HupG is a hydrogenase expression/formation protein from Alphaproteobacteria. The site considered here was largely helical, with hydrophobic side chains lying beside the acidic residues of one helix. The binder was a nanobody that approached it through CDR2 and CDR3.

Target sequence: MPSALVRALNERAHLPVVDETNIDAFLAPAAGEPDNAVLFFTGDPAQRPEADDVAVVLPELMQVFRGRLRGAVVRRATEDKLKARFNVVVMPSLVVTRRDQPVGVLGKIRDWSEYVEKISAWLSPDVPVMVSSGGPKVEITHAGKEIAR

Starting nanobody: QVQLVETGGGLVQAGGSLRLSCAASGRTISDYRVAWFRQAPGTEREFVALIYTLGFTRYADSVKGRFVISRDNDKNMAYLQMNSLKSEDTAIYYCGAGESLRHLLSLGPEAFDYWGQGTQVTVSS

Predicted structure:
């Protein structure tokens, strides 16, 4: 059963709950939606009380970044299946993505200004995506142009 | 600038209930997180309950399960429903409003910029 805070984020802040079955559909923006999303990995609230603090912060971040950022809460039971893909080492964490690729992770509770500064920077289209912990990656070429890297 | 006025205080027997109201004017309360604090003679003002703009709530351990904070943005009001009252709940109760996001997680009185004048709650045994 989801915690009271996860239910409140879904019901009051209208943040969808994602798991391994629907996360790729969520991360693919519909027409007119921004490319960037934030994923909230909560951890166990009983063992990680700062998850409640991140849950308070997240809806305010959604207001600040309205029109530039979509948000979702990762279902508690599936967090372990998804954490390596998104470079999550500690929980709670907020992961910022561009489409289906992580661009940054904020672990633990942070000061308000750090959330705003880091997330603002990561919304730049020039920010490289993070390397997945699932293995080596090939060099990415620019669209319409082949560049040796 | 928002102005706040508390009402609903009074004398009540232990085990009884009261509902405090915080009426806002000048600006809509929907822009503010709202808290109740209380102060008994010879003590410092202490946190009681907080409701954020989207309805998330926090409570002091001493009142959790007995008090319920709520807001009605259409009426420009916040409320504190106080149940199972005890003599140690006797205090002046203050409504506070805050808007600074730098203090979003703070439960101290410094996180709140606007205050009412207070309403007395007295719980008799």
């Amino acid at each position: 059963m989801p915690s009271a805070l996860v239910r409140a984020l879904n019901e009051r802040a209208h943040l969808p709950v994602v798991d391994e079955t629907n996360i790729d559909a969520f991360l693919a923006p519909a027409a007119g939606e921004p490319d960037n999303a934030v994923l909230f990995f909560t951890g166990d609230p009983a063992q990680r009380p700062e998850a409640d603090d991140v849950a308070v912060v997240l809806p305010e971040l959604m207001q600040v970044f309205r029109g530039r950022l979509r948000g979702a809460v990762v279902r508690r039971a599936t967090e372990d299946k998804l954490k390596a893909r998104f470079n999550v080492v500690v929980m709670p964490s907020l992961v910022v993505t561009r489409r289906d690729q992580p661009v940054g992770v904020l672990g633990k509770i942070r000061d308000w200004s750090e959330y705003v500064e880091k997330i603002s920077a990561w919304l730049s289209p020039d920010v490289p995506v993070m390397v997945s912990s699932g293995g080596p990656k090939v060099e990415i070429t620019h669209a319409g142009k082949e560049i040796a890297r | 600038q928002v102005q706040l006025v508390e009402t609903g205080g009074g004398l009540v027997q232990a085990g009884g209930s009261l509902r405090l109201s915080c009426a806002a004017s000048g600006r809509t309360i929907s822009d503010y997180r709202v808290a109740w604090f209380r102060q008994a003679p010879g003590t410092e003002r202490e946190f009681v309950a907080l409701i954020y703009t989207l309805g998330f709530t926090r409570y002091a351990d001493s009142v959790k399960g007995r008090f319920v904070i709520s807001r009605d943005n259409d009426k420009n009001m916040a409320y504190l429903q106080m149940n199972s009252l005890k003599s140690e709940d006797t205090a002046i109760y203050y409504c506070g409003a805050g808007e600074s996001l730098r203090h979003l997680l703070s439960l101290g009185p410094e996180a709140f910029d606007y205050w009412g004048q207070g309403t007395q709650v007295t719980v008799s045994s």

All structures and changes in binding came from computation, and none was measured. Residues are numbered sequentially along each chain, not by an antibody scheme. Substitutions always refer to the nanobody, and each mutant was built on and compared with the template, the best design up to that point.

## G98D/H103N

Neither G98 nor H103 of CDR3 touched the target consistently. For this binder, G98D/H103N was predicted to hinder binding severely. No reliable complex emerged. Lost contacts could not account for this, although either substitution may have disturbed the loop's shape.

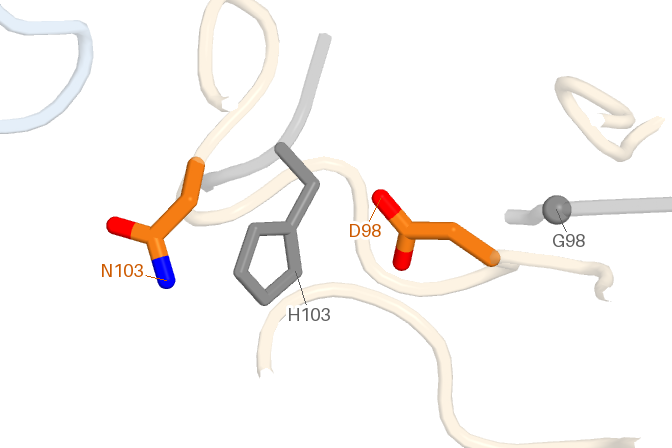
G98D/H103N, with no target residue near enough to draw; close-ups show old side chains in gray, new ones in orange and target residues in blue. Here and below, any dashes link polar atoms that lie close in one sampled model; the text goes by what most predictions agree on, which may be fewer bonds.

## L54M/L104K

L54 of CDR2 rested against target A13 and P59, and L104 of CDR3 against target V56, V57, E60 and W112. With L54M/L104K, the complex was expected to form far less readily. The mutant could not be placed with confidence. Burying a lysine among valines and a tryptophan was a plausible cost, though L54M may have contributed.

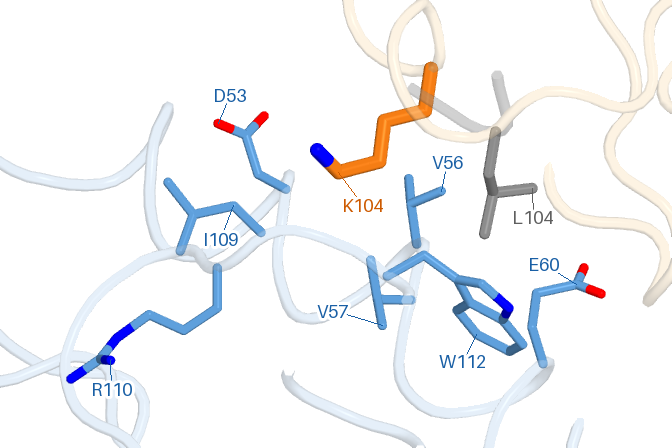
L104K beside target V56, V57, E60 and W112.

## F56I/L101R

F56 of CDR2 contacted target A8 and L9, while L101 of CDR3 lay against target E60 and W112. The F56I/L101R mutant was a better predicted binder than the template, and replaced it. I56 touched target A8 and P59. R101 formed a salt bridge with target E60, hydrogen-bonded to Q63 and leaned on V64 and W112. Arginine probably suited this spot by combining a long aliphatic stem with a charged tip, but the two substitutions were not tested separately.

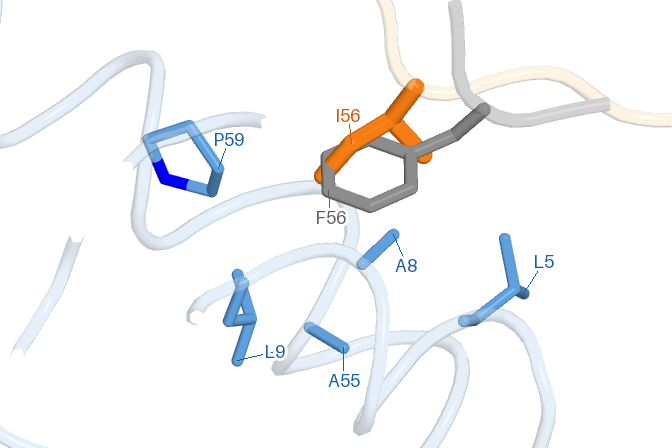
F56I among target L5, A8, L9, A55 and P59.

## L54F/R101Y

L54 now lay against target P59 and Q63, and R101 paired with target E60. The L54F/R101Y substitutions greatly impaired predicted binding. No dependable binding mode was found. Tyrosine could not preserve the salt bridge, and phenylalanine may have been too bulky at position 54.

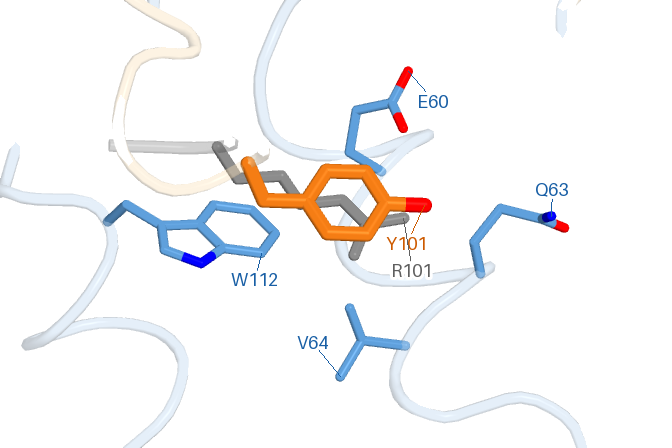
R101Y near target E60, Q63, V64 and W112.

## L105F

L105 of CDR3 sat against target D53, V56, V57 and I109. After L105F, the complex was predicted to form much less readily. F105 kept the same partners and binder I56 also reached target V56, so the contacts did not explain the loss. The rigid ring may have fitted less well than an aliphatic chain.

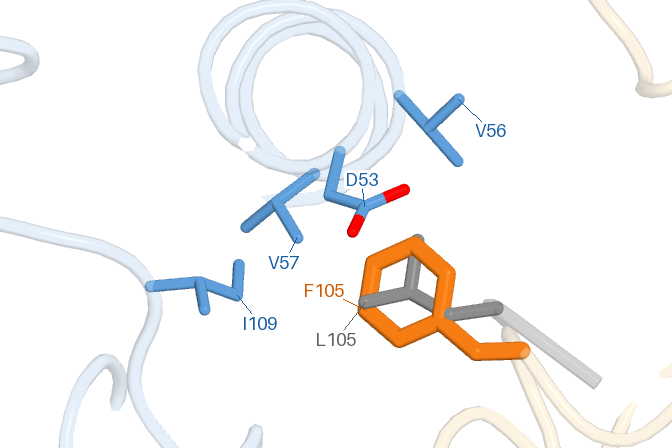
L105F against target D53, V56, V57 and I109.

## Y52D/I56L

In CDR2, Y52 covered target V56, and I56 touched target A8 and P59. The Y52D/I56L mutant was modelled as a worse binder than the template. D52 made no lasting contact, L56 shifted to target L5 and A8, and binder R58 lost its salt bridge with target D53. An aspartate probably sat poorly near this acidic helix, although I56L could have shared the blame.

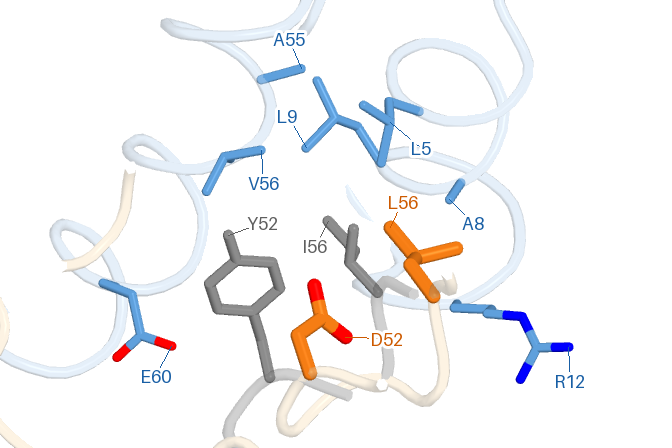
Y52D/I56L with target L5, A8, V56 and E60 among the neighbours.

## L107T

L107 of CDR3 had no persistent partner on the target. For this binder, L107T was roughly neutral in the prediction, and it was not retained. T107 also stayed clear of the target. Binder L54 gained contact with target R12 and A13, and binder I56 with target V56, without evident benefit.

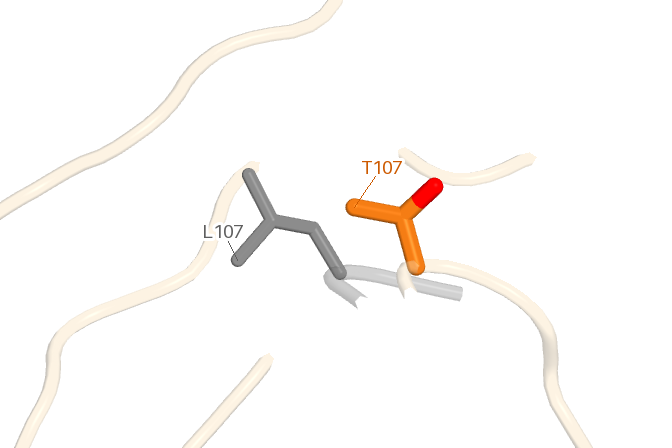
L107T, with no target residue close enough to draw.

## Y52M

Y52 lay against target V56. With Y52M, the complex was expected to form less readily. M52 still touched target V56 and also reached E60. The flat tyrosine ring probably covered the valine better than a flexible chain, consistent with the earlier aspartate result.

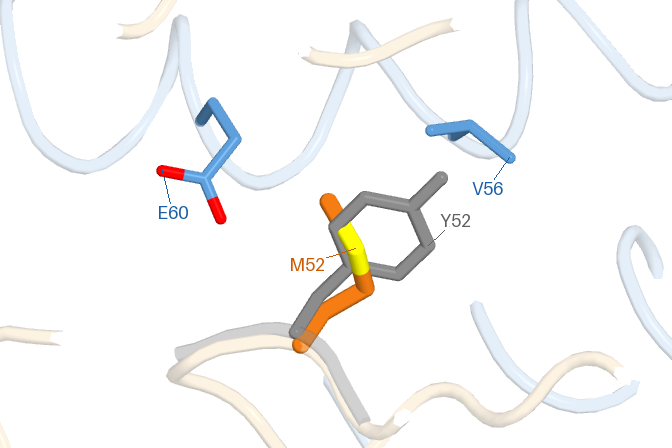
Y52M beside target V56 and E60.

## T53H/L105K

T53 of CDR2 hydrogen-bonded to target E60 and Q63, and L105 contacted target D53, V56, V57 and I109. The T53H/L105K mutant was a far worse predicted binder than the template. Its position on the target was unresolved. Histidine may have disrupted the hydrogen bonds, or lysine may have been unsuited to a mostly hydrophobic patch despite the nearby aspartate.

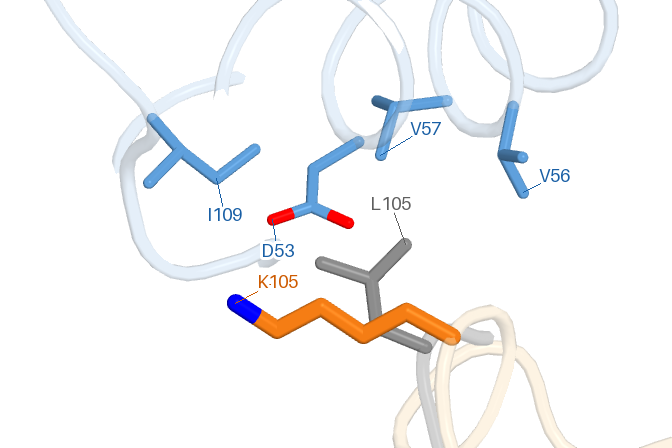
L105K near target D53, V56, V57 and I109.

## I56F/L105I

I56 touched target A8 and P59, and L105 lay on target D53, V56, V57 and I109. Together, I56F/L105I helped predicted binding greatly, and this mutant became the template. The restored F56 spread across target L5, A8, L9, R12 and P59, while I105 kept only target D53 and I109. Binder R58 gained target L5, and binder R101 lost target V64. The broad ring may have filled its site better, but the branched isoleucine could also have improved the seating of CDR3.

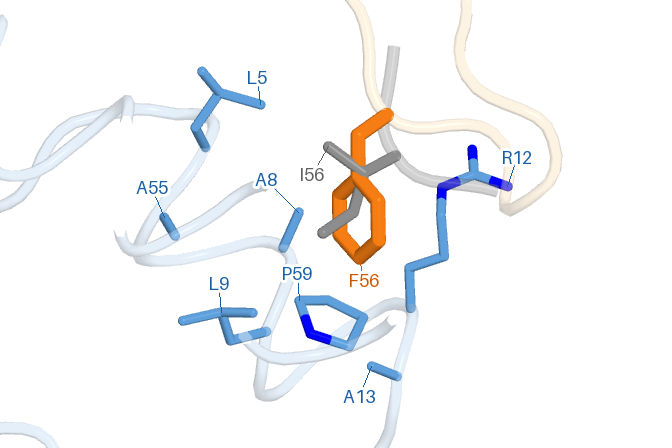
I56F among target L5, A8, L9, R12 and P59.

## G55Y/L104M

G55 of CDR2 grazed target R12, and L104 lay against target V57, E60 and W112. With G55Y/L104M, the complex was predicted to form far less readily. No convincing complex was obtained. The loop may have needed glycine's small size or backbone freedom, or methionine may have matched the leucine site poorly.

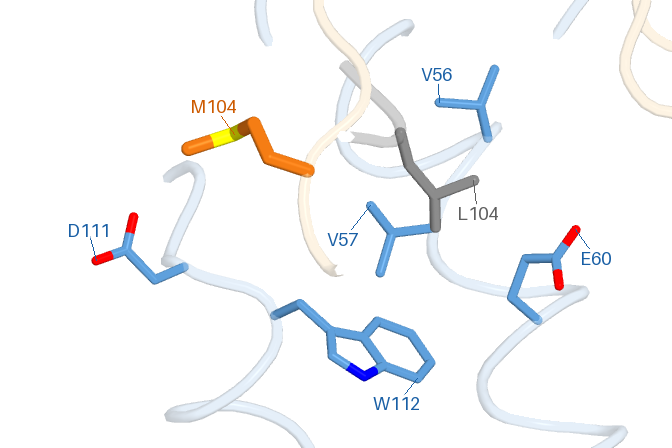
L104M, laid onto the earlier design's pose, near target V56, V57, E60 and W112.

## G55L/L104F

The same residues were exchanged, G55 at the edge of target R12 and L104 against target V57, E60 and W112. The G55L/L104F mutant was a much worse computed binder than the template. It too lacked a reliable placement. Crowding at either position was plausible, so hydrophobicity alone appeared insufficient.

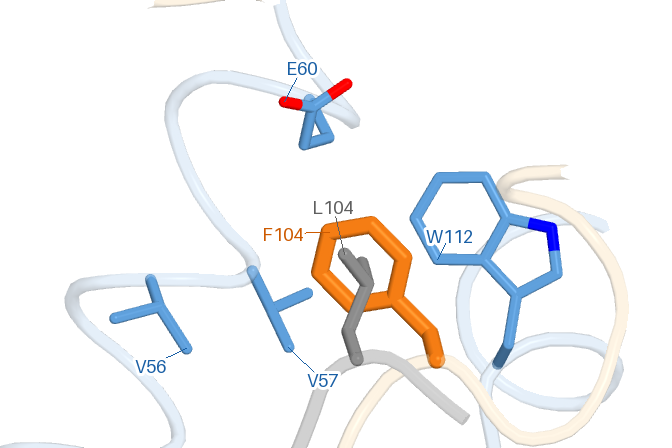
L104F beside target V56, V57, E60 and W112.

## T57V/R101Y

T57 of CDR2 only brushed target L5, whereas R101 engaged target E60, Q63 and W112. For this binder, T57V/R101Y sharply hindered predicted binding. V57 remained peripheral. Y101 lay against target E60 and W112 but had neither the salt bridge nor the hydrogen bond, the likeliest source of the loss.

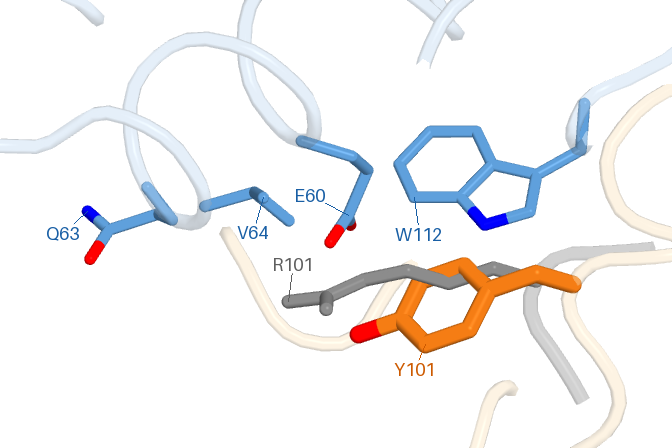
R101Y against target E60, Q63, V64 and W112.

## F56I/R101L

F56 spanned target L5, A8, L9, R12 and P59, and R101 bridged to target E60 alongside Q63 and W112. After F56I/R101L, the complex was expected to form far less readily. I56 made only glancing contacts, and L101 touched target E60 and W112 without polar bonds. Since I56 had earlier been tolerated alongside R101, losing the arginine probably mattered, though the missing ring may have too.

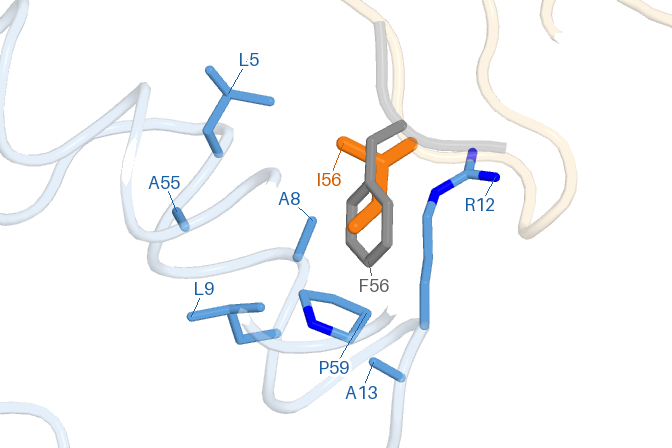
F56I near target L5, A8, L9, A55 and P59.

## L107V

L107 made no regular contact with the target. The L107V mutant was a worse predicted binder than the template. V107 was equally detached, but binder L54 lost target Q63 and binder R58 lost target L5, while binder R101 regained target V64. The effect was presumably indirect, and the contacts did not show why similarly shaped threonine had been neutral on an earlier template.

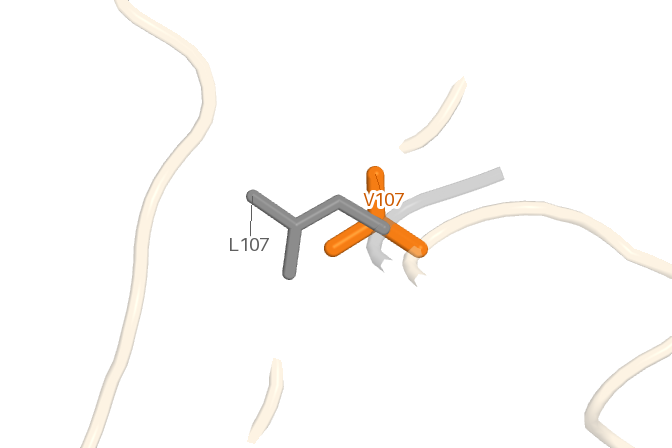
L107V, with no target residue within drawing range.

## E99T

E99 of CDR3 had no stable target contact. The E99T substitution hindered computed binding. T99 also had none, yet binder L54 exchanged target Q63 for A13, and binder F56 and R58 both lost target L5. The glutamate may have helped to hold the binding loops in position.

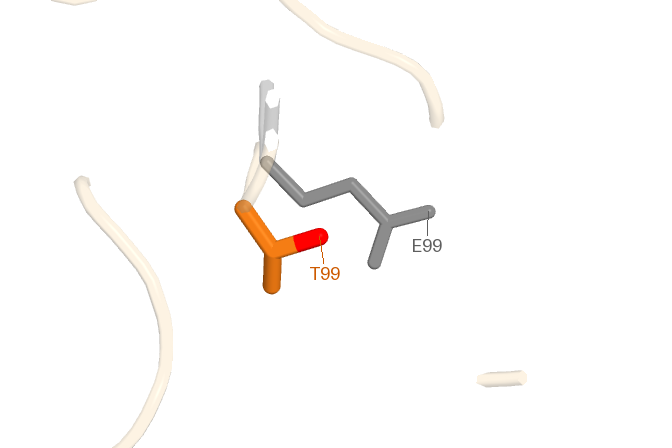
E99T, with no target residue near enough to show.

## S106N

S106 of CDR3 did not engage the target steadily. With S106N, the complex was predicted to form more readily, and the mutant became the template. N106 made no steady contact either, leaving the gain unexplained by the interface. Asparagine may have favored a useful local backbone conformation.

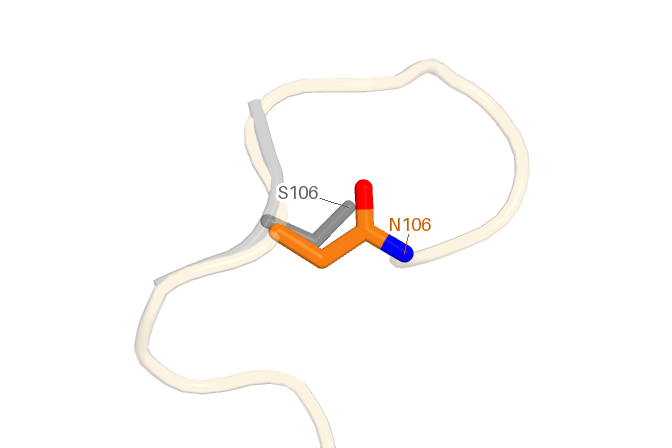
S106N, with no target residue close enough to appear.

## L54V/I105A

L54 rested on target P59 and Q63, and I105 on target D53 and I109. The L54V/I105A mutant was modelled as a far worse binder than the template. No trustworthy arrangement was found. Both substitutions shortened hydrophobic side chains, and either may have left a gap.

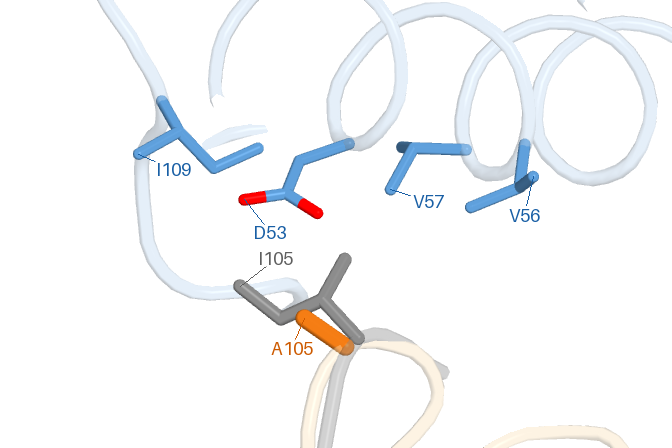
I105A, laid onto the earlier design's pose, near target D53, V56, V57 and I109.

## What the target favored

The best design was L101R/L105I/S106N, which had a confidently modelled interface and far better predicted binding than the starting nanobody.

Final sequence: QVQLVETGGGLVQAGGSLRLSCAASGRTISDYRVAWFRQAPGTEREFVALIYTLGFTRYADSVKGRFVISRDNDKNMAYLQMNSLKSEDTAIYYCGAGESRRHLINLGPEAFDYWGQGTQVTVSS

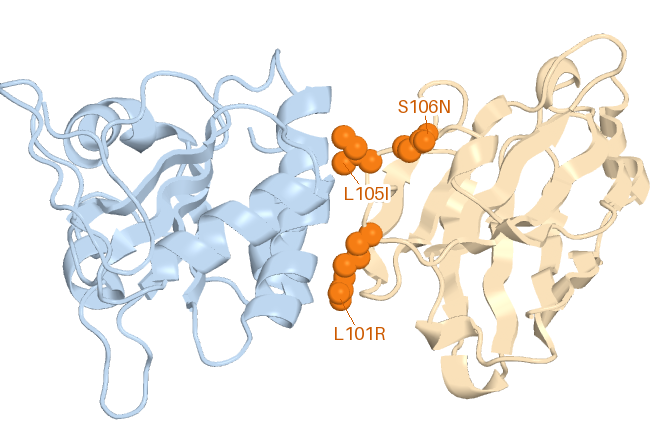
The final complex, with the target in pale blue, the binder in pale orange and side chains differing from the start as orange spheres.

The predictions favored hydrophobic packing flanked by two arginines. In CDR2, aromatic Y52 covered target V56, L54 met target P59 and Q63, and aromatic F56 lay across target L5, A8, L9, R12, A13 and P59. Binder R58 paired with target D53. In CDR3, R101 supplied a long, positive side chain for target E60, Q63 and W112. Medium-sized aliphatic residues completed the interface, L104 against target V57, E60 and W112, and I105 against target D53 and I109.

The predictions argued against a ring at binder position 105 and against replacing Y52. Mutants that removed R101, enlarged G55, altered L54 or L104, or put lysine or alanine at 105 also fared poorly, although each carried a second substitution. Even CDR3 residues away from the target mattered, with glutamate preferred to threonine at 99, asparagine to serine at 106, and leucine to valine at 107.